Engineer: The target is uL18, a protein of the large ribosomal subunit from Dictyoglomus turgidum. The site covers a set of strands and the loops and helices around them, and the binder is a three-helix miniprotein of 69 residues.

Target sequence: MIIKRSRKELRRIRHLRIRKKITGTPERPRLAVYKSLRYIYAQIIDDTKGHTLVAASSLEKELRSQLKSTKNIEAAKLVGEVIAKRALEKGIKRVVFDRGGFLYHGKVKALADSARAAGLEF

Starting binder: GGGKSAEQILRELFIEAVQDEELEEYHEEIYEFFMRYLEEAEGKSEKERERIAKRYIKEMREMIKRYKQ

In silico complex, binder last:
Amino acid sequence: MIIKRSRKELRRIRHLRIRKKITGTPERPRLAVYKSLRYIYAQIIDDTKGHTLVAASSLEKELRSQLKSTKNIEAAKLVGEVIAKRALEKGIKRVVFDRGGFLYHGKVKALADSARAAGLEF
Amino acid sequence: GGGKSAEQILRELFIEAVQDEELEEYHEEIYEFFMRYLEEAEGKSEKERERIAKRYIKEMREMIKRYKQ
């Protein structure tokens, strides 16, 4: 009998594998993406100290007011733009991208492309 | 893995909470709570950030426990 793991559990397993290869440093912190049923979240993290340096989410009232949906591709683009602008305001120009155990397409890709377009290097 | 700082523990607790479907109705409150932590911790020494993070960990665990009931 094959025990079937949920999509959520499989994503967590993939993310642990990614984290073995990806570490955020002060010079190149980690841009991480997380999703819930309604919202998209991004953080920029210095893993050497456990510091979250910058955060953004489509949940924020300022961002929500610009969106018809808080979890579609347009929301991902806005979160990517906002996290990048906030990072640049703090002098963070270079990151390493952590796709959070998600495939690199759709919303995750849109977030990353938007962050690059706004000026983050990765 | 070795030990985790208080700030890392708080961040992981936050991430777990906003990805927990049982807490969906409270994700806005949980996010705003985490953003308050980030605002309070900004510009503080490493030692002060650890103290702040420990306080926020305790309160966030109480929030999560209450919300899941």
């Amino acid at each position: 009998m094959i025990i079937k793991r949920s999509r959520k559990e499989l994503r967590r397993i993939r993310h642990l594998r990614i984290r073995k290869k990806i570490t955020g440093t002060p010079e190149r912190p980690r841009l991480a993406v997380y999703k819930s049923l309604r919202y998209i979240y991004a953080q920029i993290i210095d893993d050497t100290k456990g510091h979250t340096l910058v955060a953004a989410s489509s949940l924020e009232k300022e961002l929500r007011s610009q969106l018809k949906s808080t979890k579609n591709i347009e929301a991902a683009k806005l979160v990517g733009e906002v996290i990048a602008k906030r990072a640049l305001e703090k002098g963070i120009k270079r990151v390493v991208f952590d796709r959070g155990g998600f495939l690199y397409h759709g919303k995750v890709k849109a977030l990353a492309d938007s962050a690059r377009a706004a000026g983050l290097e990765f | 893995g070795g030990g985790k700082s208080a700030e890392q523990i708080l961040r992981e607790l936050f991430i777990e909470a906003v990805q927990d479907e049982e807490l969906e109705e409270y994700h806005e409150e949980i996010y705003e709570f985490f953003m308050r932590y980030l605002e309070e911790a900004e510009g503080k020494s490493e030692k002060e950030r650890e103290r702040i993070a420990k306080r926020y960990i305790k309160e966030m665990r109480e929030m999560i426990k209450r919300y899941k009931q």

Analyst: Every structure and binding effect here is computed, not measured.

Engineer: The first mutant of the binder has p.Ser5Thr in the opening loop and p.Ile15Val in helix 1. What happens?

Analyst: Computed binding goes up, making this the reference, the best design so far and the base for further replacements. Thr5 only grazes target Lys49 and Gly50, as serine does, and the smaller Val15 still rests against target Tyr34. Binder Arg11 gains a hydrogen bond to that tyrosine, which may help, but neither replacement can be credited alone.

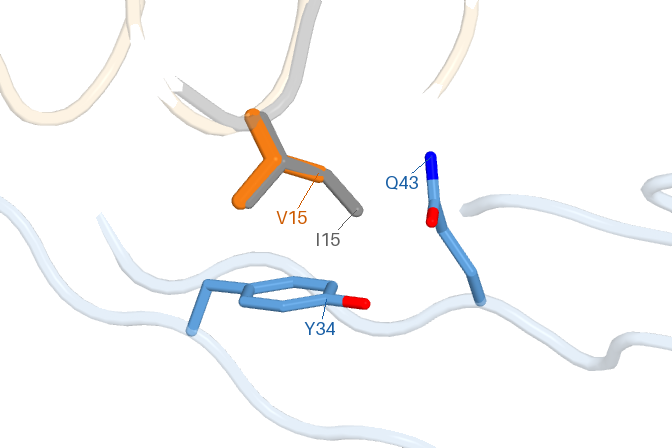
The p.Ile15Val replacement beside target Tyr34 and Gln43, with the old side chain gray, the new one orange and target residues blue. In every panel, a dashed line is a polar contact in that particular model; the description keeps to bonds found in a majority of the models.

Engineer: What about p.Glu16Asp in helix 1 with p.Glu28Asp in helix 2?

Analyst: That mutant ranks lower. Asp16 just brushes target Lys8, and Asp28 keeps the packing against target Leu59 and the salt bridge to target Arg64. Binder Arg11 switches its hydrogen bond from target Tyr34 to the backbone of target Gly50. These contacts do not clearly explain the drop.

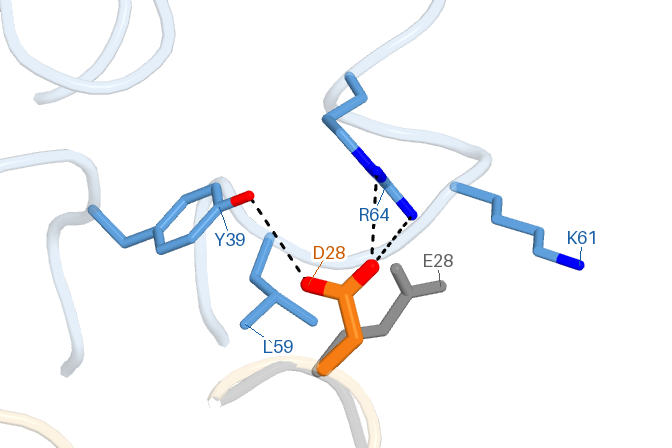
The p.Glu28Asp replacement near target Leu59 and Arg64.

Engineer: And p.Asp20Leu, in the loop after helix 1, with p.Tyr31Gly in helix 2?

Analyst: It is predicted to bind far worse. Binder Tyr31 lies against target Tyr41, Ser57, Leu59 and Glu60, hydrogen bonding to the Ser57 backbone and to Glu60. Glycine gives up nearly all of this and may also loosen the helix. Position 20 stays at the fringe, by target Lys8.

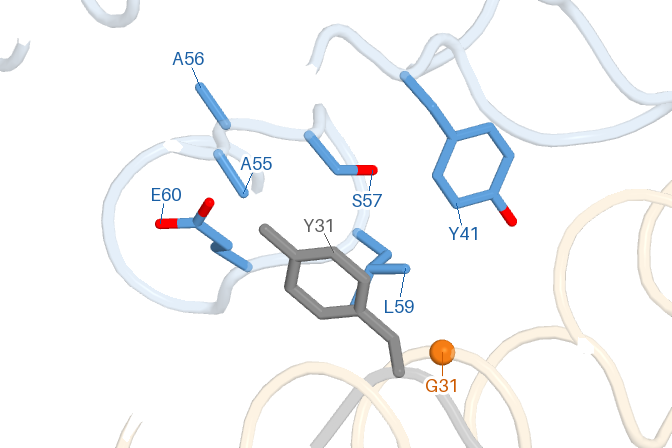
The p.Tyr31Gly replacement among target Tyr41, Ser57, Leu59 and Glu60.

Engineer: How do p.Val18Ile in helix 1 and p.Glu50Arg in helix 3 fare?

Analyst: The pair is predicted to improve binding, and both join the reference. Ile18 meets target Tyr41 as valine does, perhaps filling the space better, while binder position 50 has no lasting contact either way. Binder Thr5 and Gln8 gain hydrogen bonds to the target backbone at Lys49 and Gly50, though binder Glu46 loses its bond to target His51.

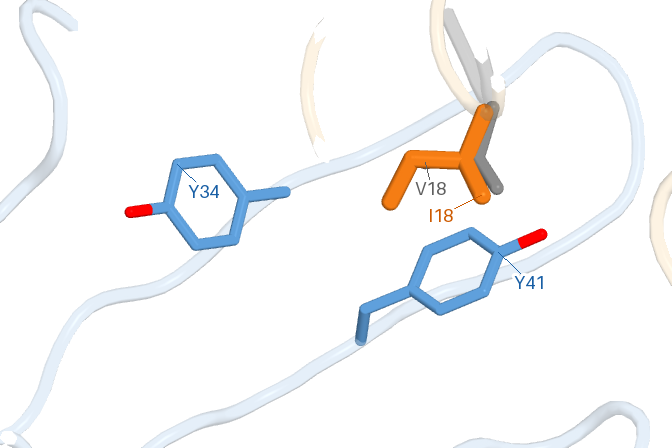
The p.Val18Ile replacement beside target Tyr34 and Tyr41.

Engineer: What comes of p.Glu25Asp in helix 2 with p.Tyr67Phe in helix 3?

Analyst: Computed binding is about level, so the reference stays. Asp25 forms a new salt bridge to target Arg38, while position 67 remains off the interface. Binder Phe14 loses its packing against target Tyr41.

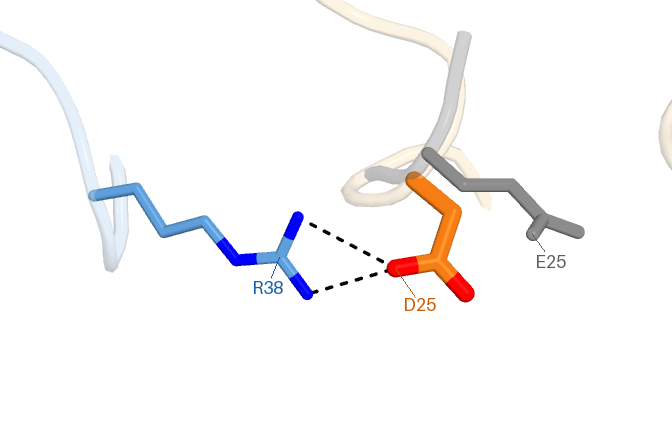
The p.Glu25Asp replacement next to target Arg38.

Engineer: Suppose p.Gln8Glu in helix 1 accompanies p.Tyr31Phe.

Analyst: Computed binding goes down. Phe31 keeps the ring packing, but the hydrogen bonds to target Ser57 and Glu60 disappear with the hydroxyl. Glu8 also loses the backbone hydrogen bond to target Gly50, so either replacement could contribute.

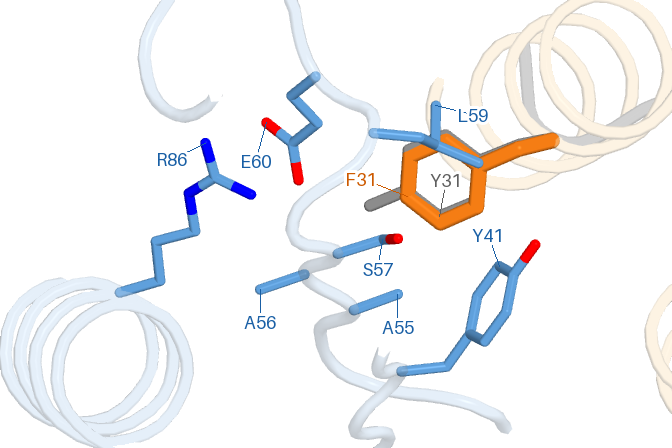
The p.Tyr31Phe replacement facing target Tyr41, Ser57 and Glu60.

Engineer: And p.Glu25Asp with p.Lys54Glu in helix 3?

Analyst: It ranks about the same and is not kept. Position 54 makes no stable contact with either charge. Asp25 again pairs with target Arg38, suggesting that this salt bridge adds little, perhaps because water competes for both charges.

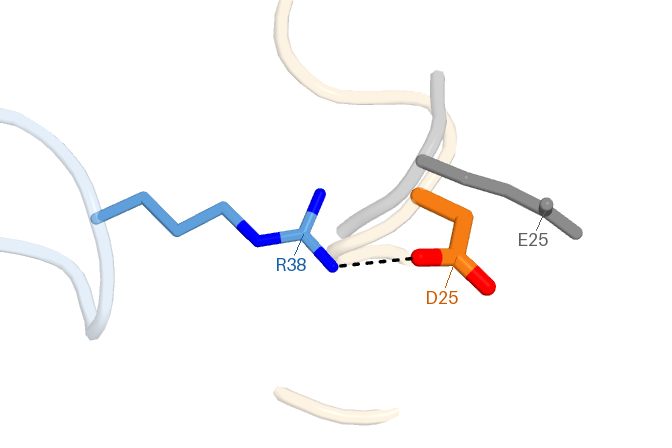
Target Arg38 with the p.Glu25Asp replacement.

Engineer: What do p.His27Arg and p.Tyr31Trp, both in helix 2, do?

Analyst: They are predicted to impair binding. Arg27 leans on target Tyr39 as histidine does. Trp31 extends the packing to target Ala55 and Ala56 but lacks tyrosine's hydrogen bonds, so more ring surface seems a poor substitute for them.

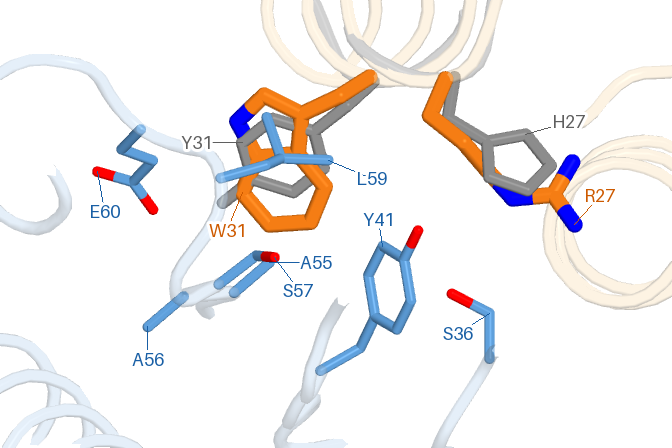
The p.Tyr31Trp and p.His27Arg replacements with target Tyr41, Ala55, Ala56 and Glu60.

Engineer: How about p.Phe34Pro in helix 2 and p.Arg49Lys in helix 3?

Analyst: This mutant ranks far lower. Pro34 loses phenylalanine's contact with target Thr52 and, lacking an amide hydrogen, probably disturbs the helix. Binder Arg49 lies against target His51 and hydrogen bonds to it, whereas lysine hardly reaches it.

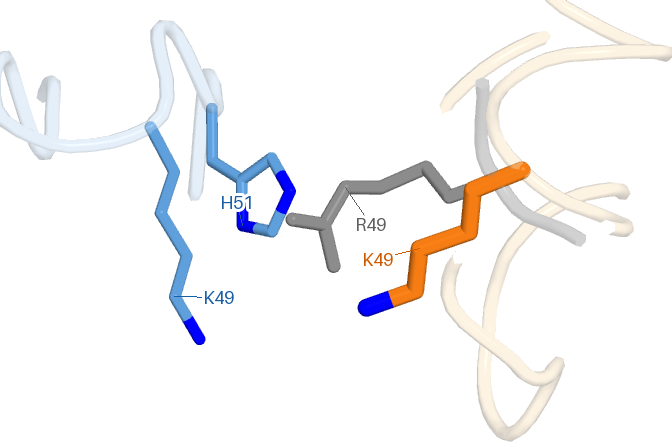
The p.Arg49Lys replacement near target Lys49 and His51.

Engineer: And p.Tyr31Phe together with p.Phe34Leu?

Analyst: Computed binding falls sharply. Phe31 cannot make the hydroxyl's bonds to target Ser57 and Glu60, and Leu34 leaves target Thr52, only skimming target Gln43. Weakening neighbouring turns of one helix may compound the cost.

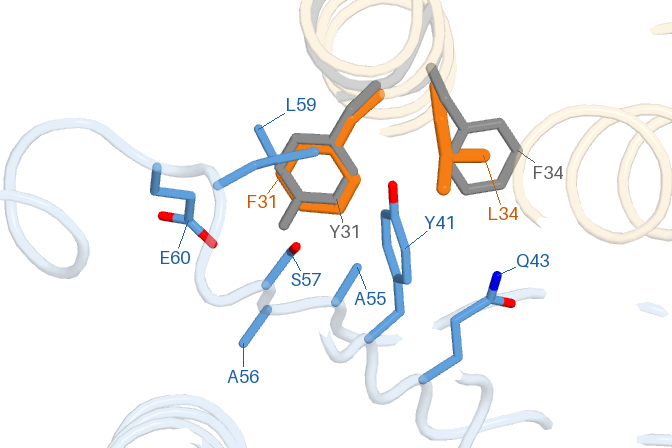
The p.Tyr31Phe and p.Phe34Leu replacements with target Gln43, Ser57 and Glu60.

Engineer: What of p.Phe14Tyr in helix 1 with p.Phe34Trp?

Analyst: Predicted binding is essentially unchanged, and the reference holds. Tyr14 loosens phenylalanine's packing against target Tyr41 and Gln43. Trp34 keeps the contact with target Thr52 and adds a hydrogen bond to target Gln43. A loss and a gain may cancel, or both may be small.

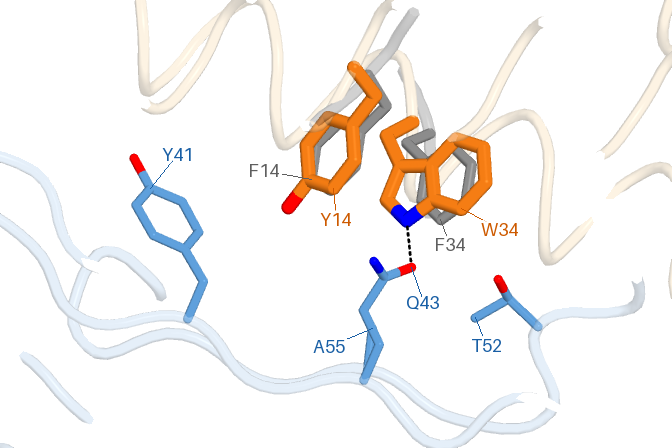
The p.Phe34Trp and p.Phe14Tyr replacements by target Tyr41, Gln43 and Thr52.

Engineer: Where does p.Thr5Ser with p.Gln8Glu land?

Analyst: About even with the reference, which stays. Ser5 preserves the hydrogen bond to the backbone of target Lys49, while Glu8 again loses the bond to target Gly50. That loss looks tolerable, which points to Phe31 as the likelier cause in the earlier Glu8 mutant.

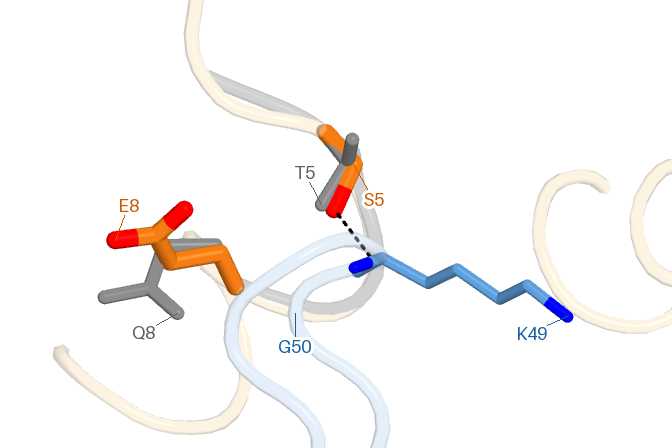
The p.Thr5Ser and p.Gln8Glu replacements beside target Lys49 and Gly50.

Engineer: What happens with p.Phe14His and p.Ile18Arg?

Analyst: The mutant is far inferior by the score. His14 loses target Tyr41 and scarcely meets target Gln43. Arg18 does lie against target Tyr34 and Tyr41, but both replacements bring polar groups to an aromatic patch that plausibly prefers hydrophobic partners.

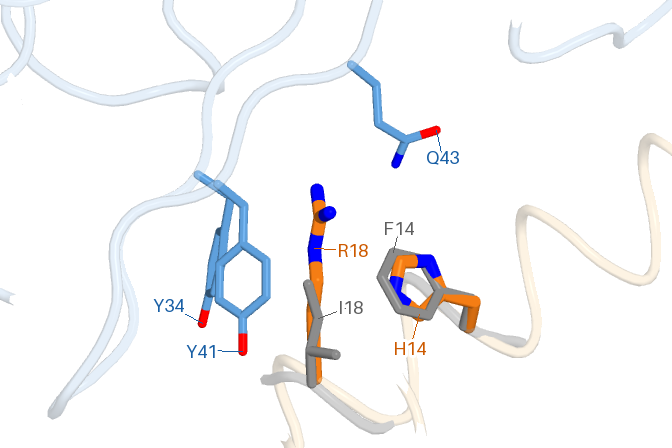
The p.Ile18Arg and p.Phe14His replacements with target Tyr34, Tyr41 and Gln43.

Engineer: And p.Thr5Gln with p.Glu28Asp?

Analyst: It is predicted to bind worse. Gln5 drops the hydrogen bond to target Lys49, where a short hydroxyl side chain may fit better. Asp28 retains the salt bridge to target Arg64 but trades packing against target Leu59 for a hydrogen bond to target Tyr39.

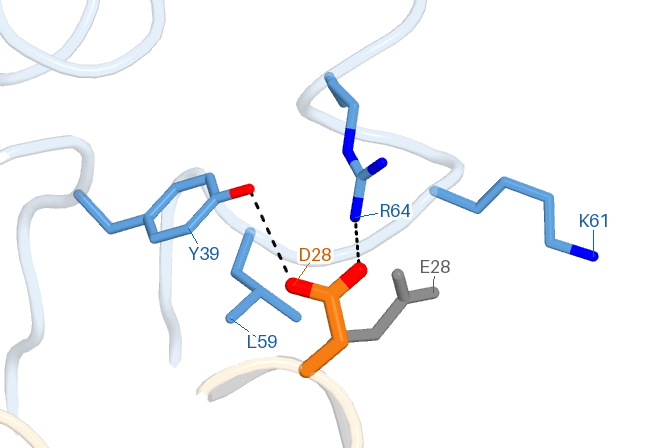
The p.Glu28Asp replacement among target Tyr39, Leu59 and Arg64.

Engineer: How does p.Phe14Trp do alongside p.Glu46Ile in helix 3?

Analyst: The combination ranks lower. Trp14 keeps phenylalanine's partners and adds target Tyr34, but uncharged Ile46 forfeits the salt bridge and packing with target Lys49. Binder Thr5, Gln8 and Arg11 also lose hydrogen bonds.

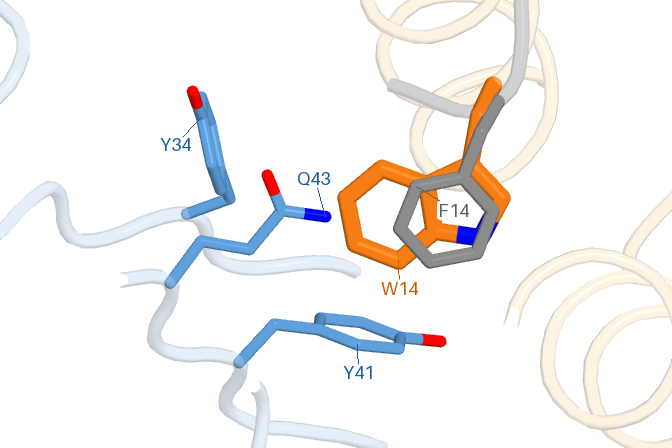
The p.Phe14Trp replacement against target Tyr34, Tyr41 and Gln43.

Engineer: What about p.Glu21Lys, in the loop after helix 1, with p.Glu28Asp?

Analyst: Computed binding goes down steeply. Lys21 loses a faint contact with target Leu37, and Asp28 now holds neither target Leu59 nor target Arg64. The added positive charge may be unwelcome near this basic surface.

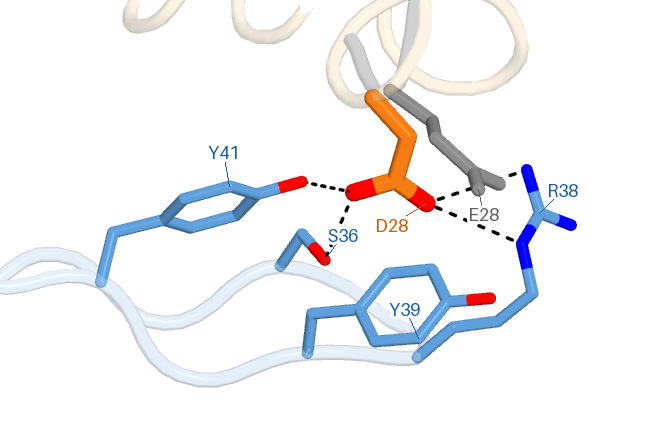
The p.Glu28Asp replacement near target Arg38 and Tyr39, with the old binder laid onto the new pose.

Engineer: And if p.Phe14Trp comes with p.Tyr31Phe?

Analyst: That is predicted to impair binding greatly. Here Trp14 keeps target Gln43 but loses target Tyr41, so the bulkier ring seems to seat inconsistently. Phe31 once more packs without hydrogen bonding to target Ser57 or Glu60.

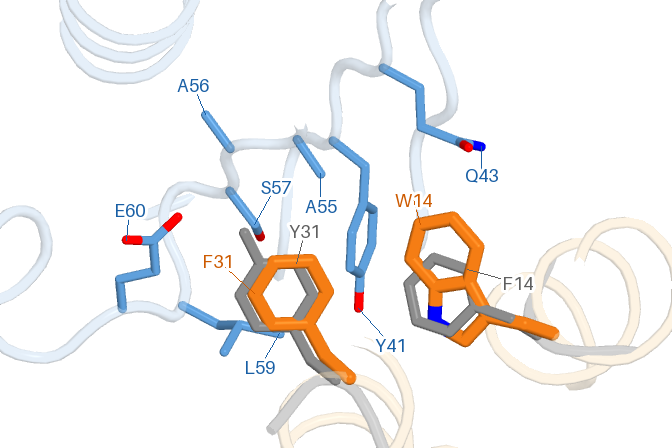
The p.Tyr31Phe and p.Phe14Trp replacements with target Tyr41, Gln43, Ser57 and Glu60.

Engineer: What follows from p.Arg11His in helix 1 and p.Tyr31Glu?

Analyst: The mutant ranks far lower. It cannot be placed reliably on the target, so its contacts are unknown. In the reference, binder Arg11 stretches over target Gln43 and Ile45 and bonds to target Tyr34, despite the like charge of target Arg30 nearby. Histidine may lack that reach, and Glu31 would put an acid beside target Glu60.

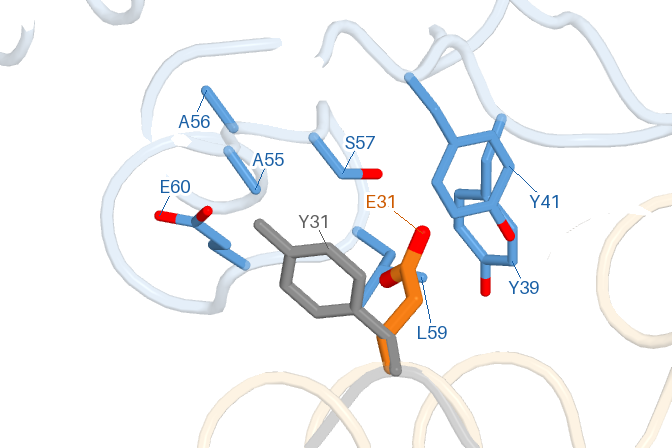
The p.Tyr31Glu replacement near target Tyr41 and Glu60, with the mutant laid onto the reference pose.

Engineer: How does p.Asp20Ile with p.Phe34Leu compare?

Analyst: It is inferior by the score. Ile20 loses a marginal contact with target Lys8, and binder Glu24 loses its salt bridge to target Arg38. Leu34 again misses target Thr52, suggesting that an aromatic ring spans this gap better.

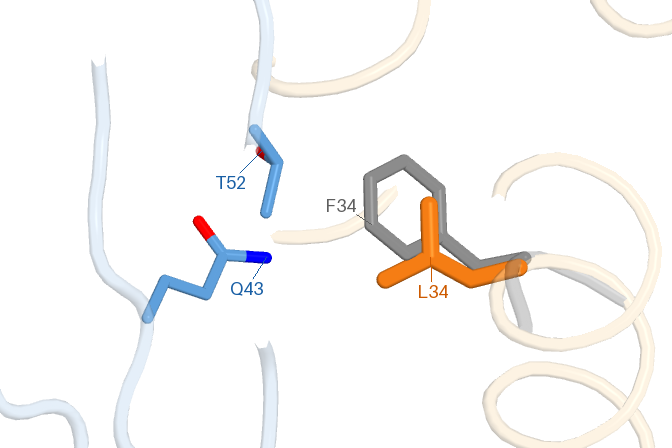
The p.Phe34Leu replacement by target Gln43 and Thr52.

Engineer: Which design is best overall?

Analyst: The one carrying p.Ser5Thr, p.Ile15Val, p.Val18Ile and p.Glu50Arg. It is predicted to bind better than the start, with a confidently modelled interface.

Final binder: GGGKTAEQILRELFVEAIQDEELEEYHEEIYEFFMRYLEEAEGKSEKERRRIAKRYIKEMREMIKRYKQ

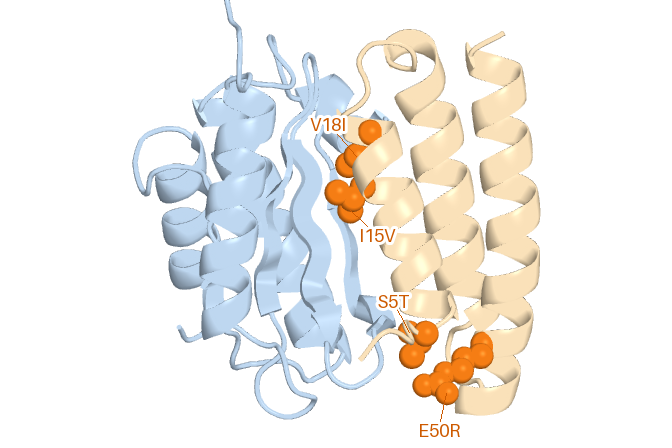
The whole final complex, with the target pale blue, the binder pale orange and side chains that differ from the start as orange spheres.

Engineer: So what does this target want from a binder?

Analyst: The replacements come in pairs, so individual roles are inferred. Most consistently, the predictions favor binder Tyr31, whose ring packs by target Tyr41 and Leu59 while its hydroxyl bonds to target Ser57 and Glu60. They also favor an aromatic residue at binder position 34 against target Thr52, and hydrophobic Phe14, Val15 and Ile18 over target Tyr34 and Tyr41. Tyrosine at 14 and tryptophan at 34 are tolerated together.

Around that core, the favored binder has a small hydroxyl residue at 5 and Glu46 for target Lys49, Arg11 for target Tyr34, Arg49 for target His51, and Glu28 for target Leu59 and Arg64. An extra salt bridge from position 25 brings no evident gain. The predictions argue against replacing binder Tyr31, putting leucine or proline at 34, shortening Glu28, reversing the charge at 21, or making positions 14 and 18 polar together.